Nanobody design against an EfeO-type cupredoxin-like domain

The target is an EfeO-type cupredoxin-like domain-containing protein from an Actinomycetota bacterium.

Target sequence: MFFVATRATLNISSTAFDKSRIVIARNGVLTIRNADRKPYVLTIGATPLTVRAKSSASLRLPQKGTFSIVCAKWPSLVATVVVK

Starting nanobody, numbered sequentially along the chain: QVQLQESGGGLVQAGGSLRLSCAASGRTSGILIMGWFRQAPGKEREFVATINWRNGNTYYTDSVKGRFTISRDNAKNTVYLQMNSLKPDDTAVYYCAAVAPYRDSSGEPGVKSYWGQGTQVTVSS

A model of the two together, with the target as the first chain:
């Protein structure tokens, strides 16, 4: 049996996420931590999220489903979030 | 699940032009982003240009703005890079990249990036 986390973190270093897939509960909070010296504009599902250099940003995920995390400038920044 | 094949590289004099092509094959429905990256010897791979596959919005690194143009042919699942006013500093291996849906061996859906093998562009003075 596995508990579905209400908080989860993806870390960015070297223009890549530390995980390619993450699972979070509905209404959970996803935090993106950016260890790189450049900012990234991510799209999570249809929602933009800017993560400044050496900083973090968070997003609440209210709807169940499978969503992409992508960055238009950096195809290596790609992951999948499953909201249960 | 997506295969990328670059073409159009070569040797050209400074001030000249080249046109790169990258054809996507395999499971190409749902492509989100395609684009070009480059890597010179001893340097990190760097962003050159990308295009959002659905709305056509384009993005360029500053050093190529006004000289390079990214475009697409949706019917051929092909992205192009028109490179004008080439400089020796543009010398690199140019890689095509795509972001597209994928399913793992268990059938679970996801998104991942795909990369071509690269095509050499050499600009001589």
């Amino acid at each position: 049996m596995f508990f579905v986390a209400t908080r989860a973190t993806l870390n960015i270093s070297s223009t890549a996420f530390d995980k390619s897939r993450i699972v979070i509960a509905r209404n959970g909070v996803l935090t993106i931590r950016n260890a790189d010296r450049k900012p990234y504009v991510l799209t999570i599902g249809a929602t933009p999220l800017t993560v400044r250099a050496k900083s973090s940003a968070s997003l609440r995920l209210p709807q169940k489903g499978t969503f992409s995390i992508v960055c238009a400038k950096w195809p290596s920044l790609v992951a999948t979030v499953v909201v249960k | 699940q997506v295969q990328l094949q670059e073409s159009g590289g070569g040797l050209v004099q400074a001030g000249g032009s080249l046109r790169l092509s990258c054809a996507a094959s395999g499971r190409t429905s749902g492509i989100l982003i395609m684009g070009w990256f480059r890597q010179a010897p001893g340097k990190e791979r760097e962003f050159v240009a990308t295009i959002n596959w659905r709305n056509g919005n384009t993005y360029y690194t500053d050093s190529v703005k006004g000289r390079f143009t990214i475009s697409r042919d949706n019917a051929k699942n092909t992205v192009y890079l028109q490179m004008n006013s080439l400089k020796p500093d543009d010398t690199a291996v140019y890689y095509c990249a795509a972001v597209a849906p994928y399913r793992d061996s268990s059938g679970e859906p996801g998104v991942k990036s795909y990369w071509g093998q690269g095509t050499q562009v050499t600009v001589s003075s």

All structures and binding outcomes here are computer predictions, and none has been measured.

1. What does V111W do in the nanobody's CDR3? Predicted binding is stronger. V111 rests against target S68 and V78, with its backbone hydrogen-bonded to target T80. W111 keeps that bond and spreads across target T66, F67, S68 and T80, while nanobody V99 picks up the contact with V78. The broad indole ring probably covers these strands more fully than valine can. This design becomes the template, the one on which the next substitution is made.

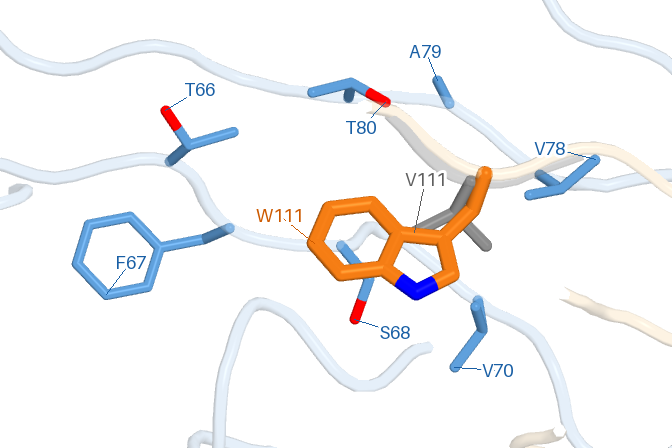
V111W near target T66, F67, S68, V78 and T80, with the old side chain in gray, the new one in orange and target residues in blue. In every panel, a dashed line is a polar contact in that particular model; a bond that most other predictions lack is treated as absent in the text.

2. How does P109I, also in CDR3, compare with the template? The calculation favors it. Both proline and isoleucine hydrogen-bond through their backbone to target R21, so the contacts do not explain the gain. Removing proline's ring may let the loop settle more comfortably. I109 joins W111 in the template.

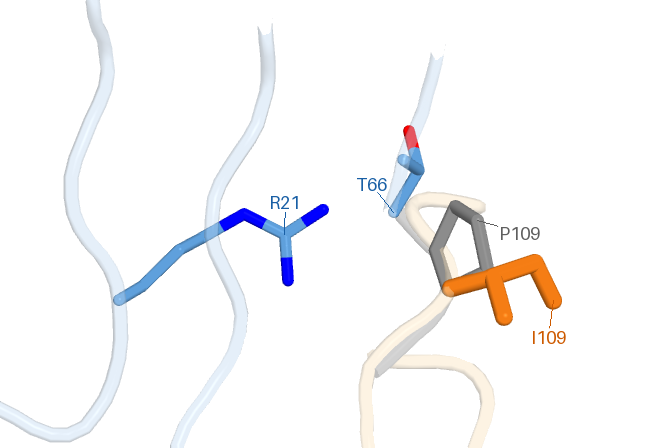
P109I with target R21 and T66.

3. What happens with N52E in CDR2? Predicted binding strengthens. N52 has no lasting contact with the target, whereas E52 lies against A72 in a target loop. No salt bridge appears, so the benefit may come from glutamate's extra reach more than from its charge. The template now carries V111W+P109I+N52E.

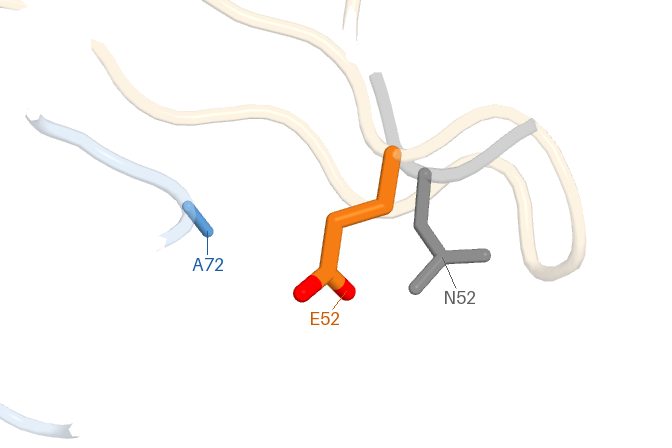
N52E beside target A72.

4. How does the CDR3 substitution W111S fare? It is heavily disfavored by the calculation. Tryptophan's spread over target T66, F67, S68 and T80 shrinks to a glancing touch on S68, and the backbone hydrogen bond to T80 disappears. Nanobody F47 also loses contact with target W74. Serine seems too small to cover the strands, and the disturbance extends to the framework. W111 stays.

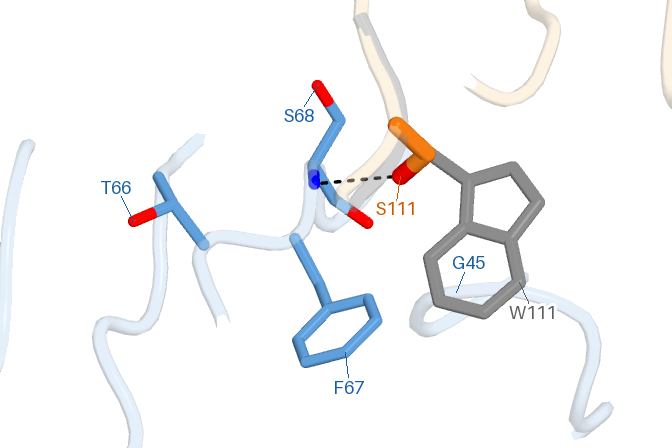
W111S with target T66, F67 and S68, the earlier nanobody overlaid on the new pose.

5. What is the effect of L32H in CDR1? Predicted binding is weaker. L32 only brushes target S68 and V70, while H32 hydrogen-bonds to S68 and sits against V70. Those closer contacts do not account for the decline. One possibility is that taking a polar ring out of water costs more than the new bond returns. The template keeps L32.

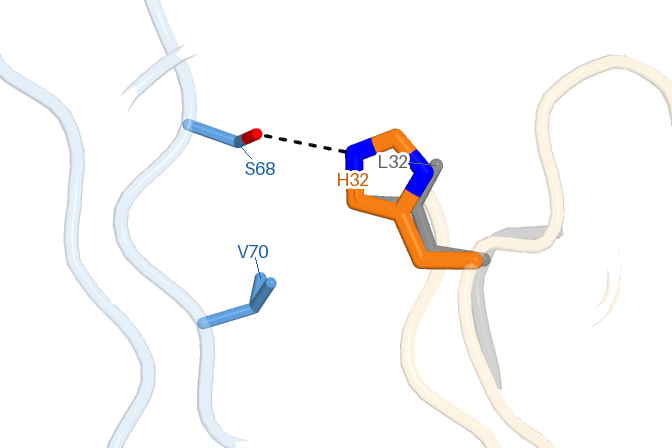
L32H next to target S68 and V70.

6. What follows from W111N in CDR3? Predicted binding is much weaker. Asparagine retains the backbone hydrogen bond to target T80 and adds a further bond to that residue, but gives up tryptophan's packing along target T66, F67 and S68. Taken with valine and serine, this suggests that the position depends on a broad, largely nonpolar surface, which hydrogen bonding does not replace. W111 remains.

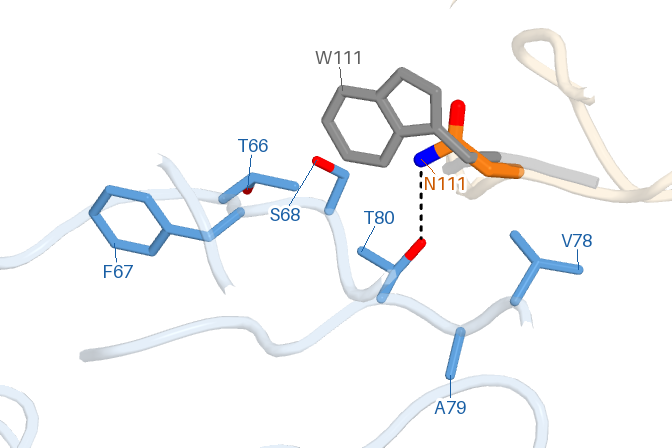
W111N among target T66, F67, S68, V78 and T80.

7. How does the calculation treat T50D in CDR2? It strongly disfavors the substitution. T50 hydrogen-bonds to the backbone of target A72, and with D50 the model cannot place the nanobody reliably, so no new contacts can be described. Threonine's hydroxyl can donate a hydrogen bond, whereas a charged aspartate cannot and is costly to bury. Either difference could be responsible. T50 is retained.

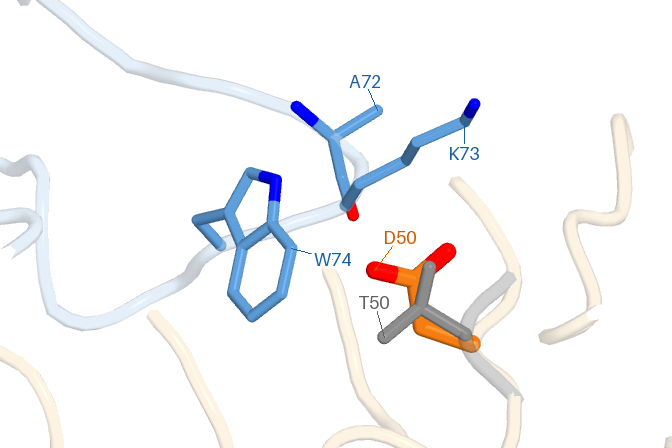
T50D near target A72, K73 and W74, the variant overlaid on the earlier design's pose.

8. What does I33Y change in CDR1? It weakens predicted binding by a large margin. Isoleucine and tyrosine both lie against target V70 and A72, so the contacts alone leave the loss unexplained. A compact aliphatic side chain may fit these small nonpolar residues better than a long, rigid aromatic one. The template holds on to I33.

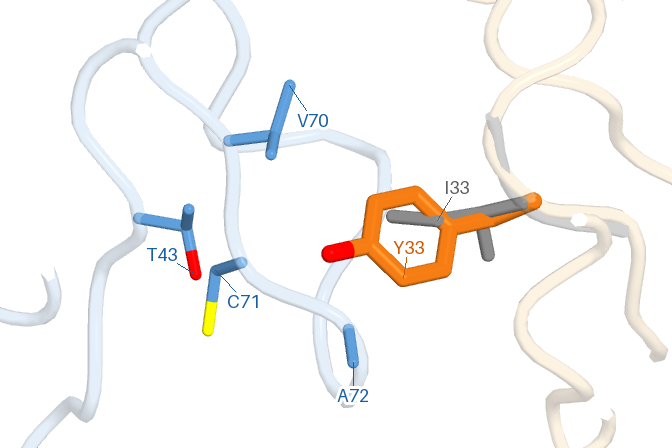
I33Y with target T43, V70, C71 and A72.

9. What comes of A97F at the base of CDR3? The calculation disfavors it. A97 just grazes target P75, and F97 packs against it. Elsewhere, nanobody T50 gains packing with target A72, but nanobody F47 loses target W74. Aromatic rings often pair well with proline, yet the added bulk here may shift the target loop away from its fit against the framework. A97 stays.

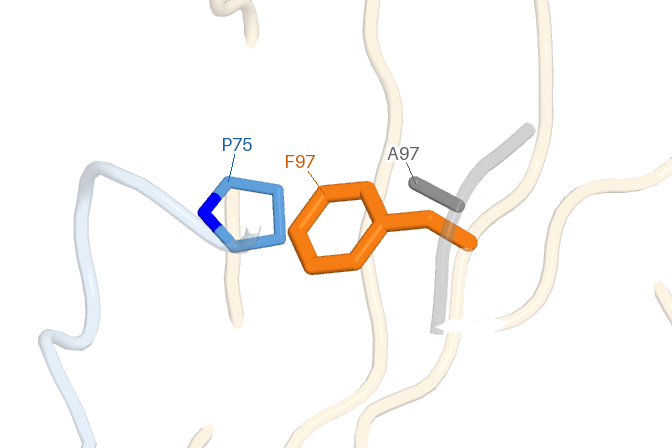
A97F beside target P75.

10. Does I109T in CDR3 make a difference? Predicted binding is essentially unchanged. Threonine makes the same backbone hydrogen bond to target R21 as isoleucine. Since a polar and a nonpolar side chain do equally well, the gain in step 2 may owe more to removing proline than to isoleucine's hydrophobicity, although both replacements also share a branched shape. The template continues with I109.

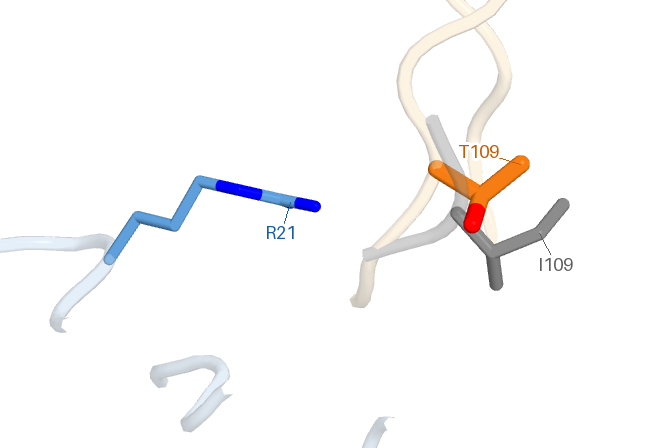
I109T with target R21.

11. Where does E108Y, in CDR3, leave the design? Predicted binding stays about level. E108 makes only faint contact with target R21, while Y108 packs against it. Glutamate can attract arginine by charge and tyrosine can stack with it, so the substitution may trade one modest interaction for another. E108 is kept.

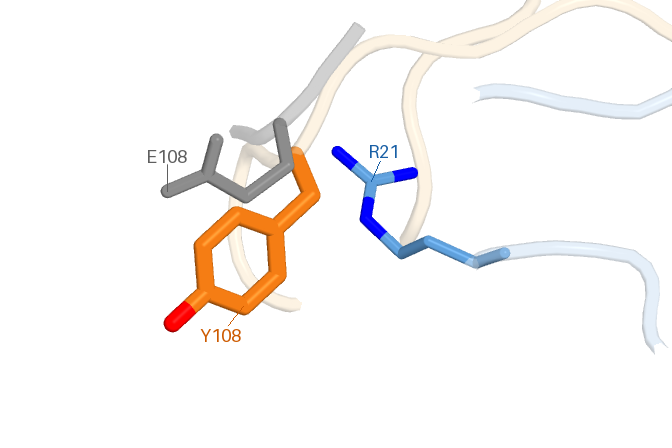
E108Y next to target R21.

12. What is the result of Y59S in CDR2? Predicted binding weakens. Y59 lies against target A72 and K73, whereas S59 makes no persistent contact. The aromatic ring probably supplies a surface for alanine's methyl group and the hydrocarbon part of lysine, and serine is too short to do the same. Y59 remains in the template.

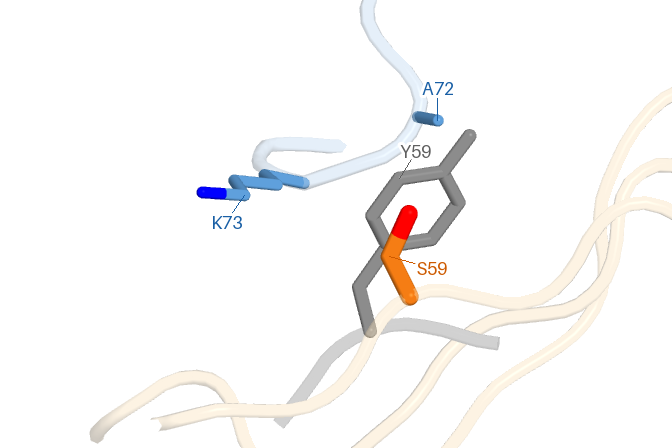
Y59S near target A72 and K73.

13. How does E52Y in CDR2 turn out? It is disfavored by the calculation. E52 rests on target A72, but Y52 leaves that contact and only skims target T43 and V70. Nanobody F47 again loses target W74. Of asparagine, glutamate and tyrosine, only glutamate settles against A72, which suggests that the site suits a side chain with both reach and flexibility. E52 stays.

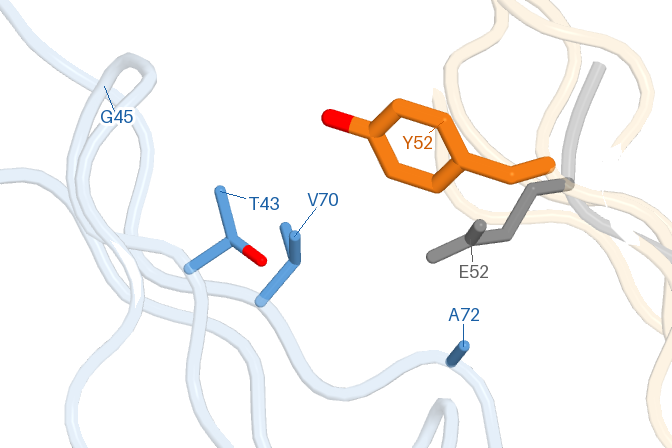
E52Y with target T43, G45, V70 and A72.

14. What does S113I do toward the end of CDR3? The calculation shows no clear preference. Serine and isoleucine both sit against target P75, and the larger, nonpolar side chain finds no additional partner. Extra hydrophobic bulk seems to bring little here. The template retains S113.

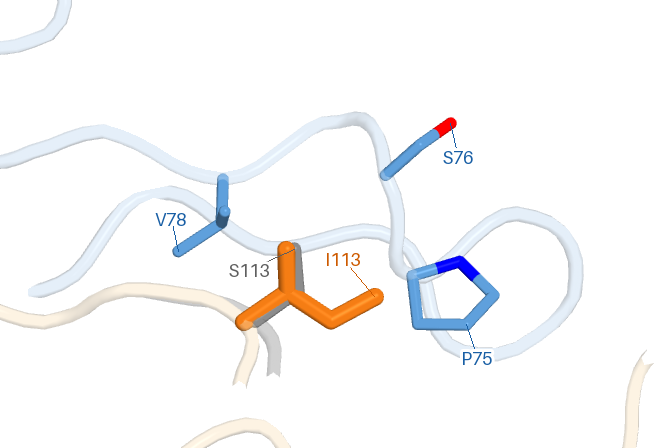
S113I near target P75, S76 and V78.

15. And S113A, at the same CDR3 position? Predicted binding hardly moves. Alanine keeps the contact with target P75. In the starting design S113 hydrogen-bonds to the backbone of P75, but the template no longer shows that bond, which may explain why the hydroxyl is dispensable. S113 is left in place.

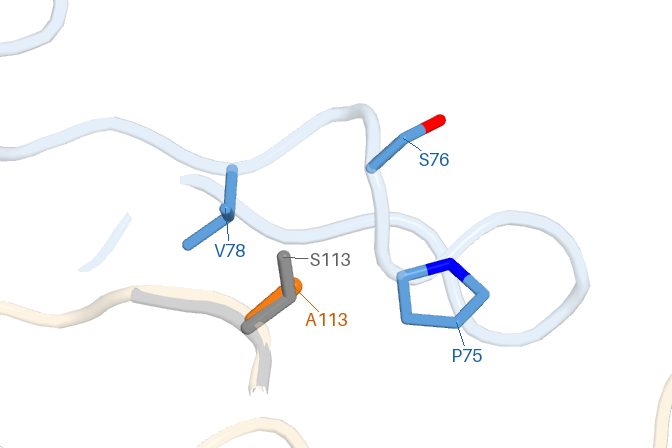
S113A near target P75, S76 and V78.

16. What happens with I33G in CDR1? Predicted binding is far weaker. I33 packs against target V70 and A72, and with glycine the model finds no dependable arrangement of the complex. Removing the side chain probably leaves a gap and may loosen the loop. Together with step 8, this points to a need for a nonpolar side chain of intermediate size. I33 is kept.

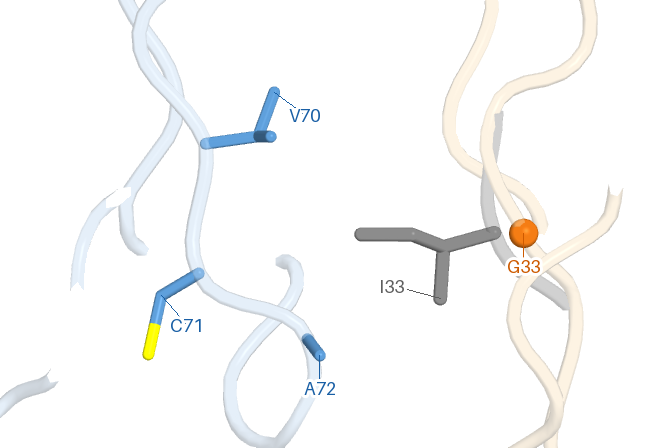
I33G with target V70, C71 and A72, the variant overlaid on the earlier design's pose.

The best design overall is the template from step 3, V111W+P109I+N52E. Its predicted binding is much stronger than that of the starting nanobody, and its interface is modelled with confidence.

Final nanobody: QVQLQESGGGLVQAGGSLRLSCAASGRTSGILIMGWFRQAPGKEREFVATIEWRNGNTYYTDSVKGRFTISRDNAKNTVYLQMNSLKPDDTAVYYCAAVAPYRDSSGEIGWKSYWGQGTQVTVSS

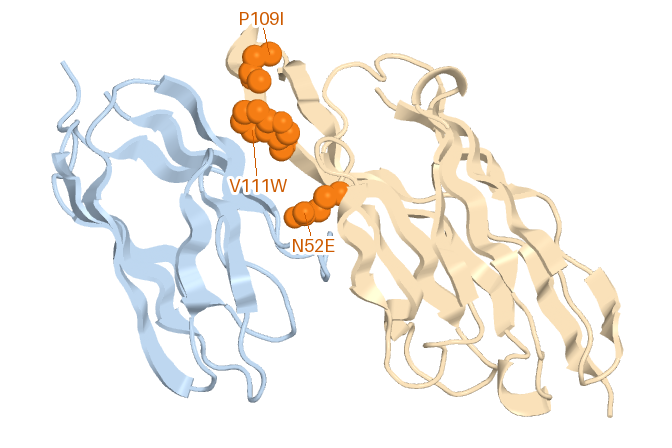
The whole final complex, with the target in pale blue, the nanobody in pale orange and the side chains that differ from the start as orange spheres.

What does this target want from a binder? On its strands, the predictions favor a large aromatic side chain at nanobody position 111, covering target T66, F67, S68 and T80 while its backbone bonds to T80. Nanobody position 109 reaches target R21 through its backbone, and isoleucine or threonine serves there, with proline less favored.

Around target V70, A72 and K73, the predictions favor a close fit: a medium aliphatic side chain at nanobody position 33, a small neutral hydrogen-bonding one at 50, a long flexible one at 52 and an aromatic ring at 59. Nanobody F47 meets target K73 and W74, while nanobody F37, V99 and W115 gather around target P75, although these four are not tested by substitution. Nanobody positions 108 and 113 tolerate the alternatives tried.

The predictions argue against small polar residues at nanobody positions 111 and 59, aspartate at 50, glycine or tyrosine at 33, histidine at 32, and bulky aromatics at 52 or 97. They favor keeping the existing packing intact, since an added hydrogen bond or contact does not by itself strengthen predicted binding.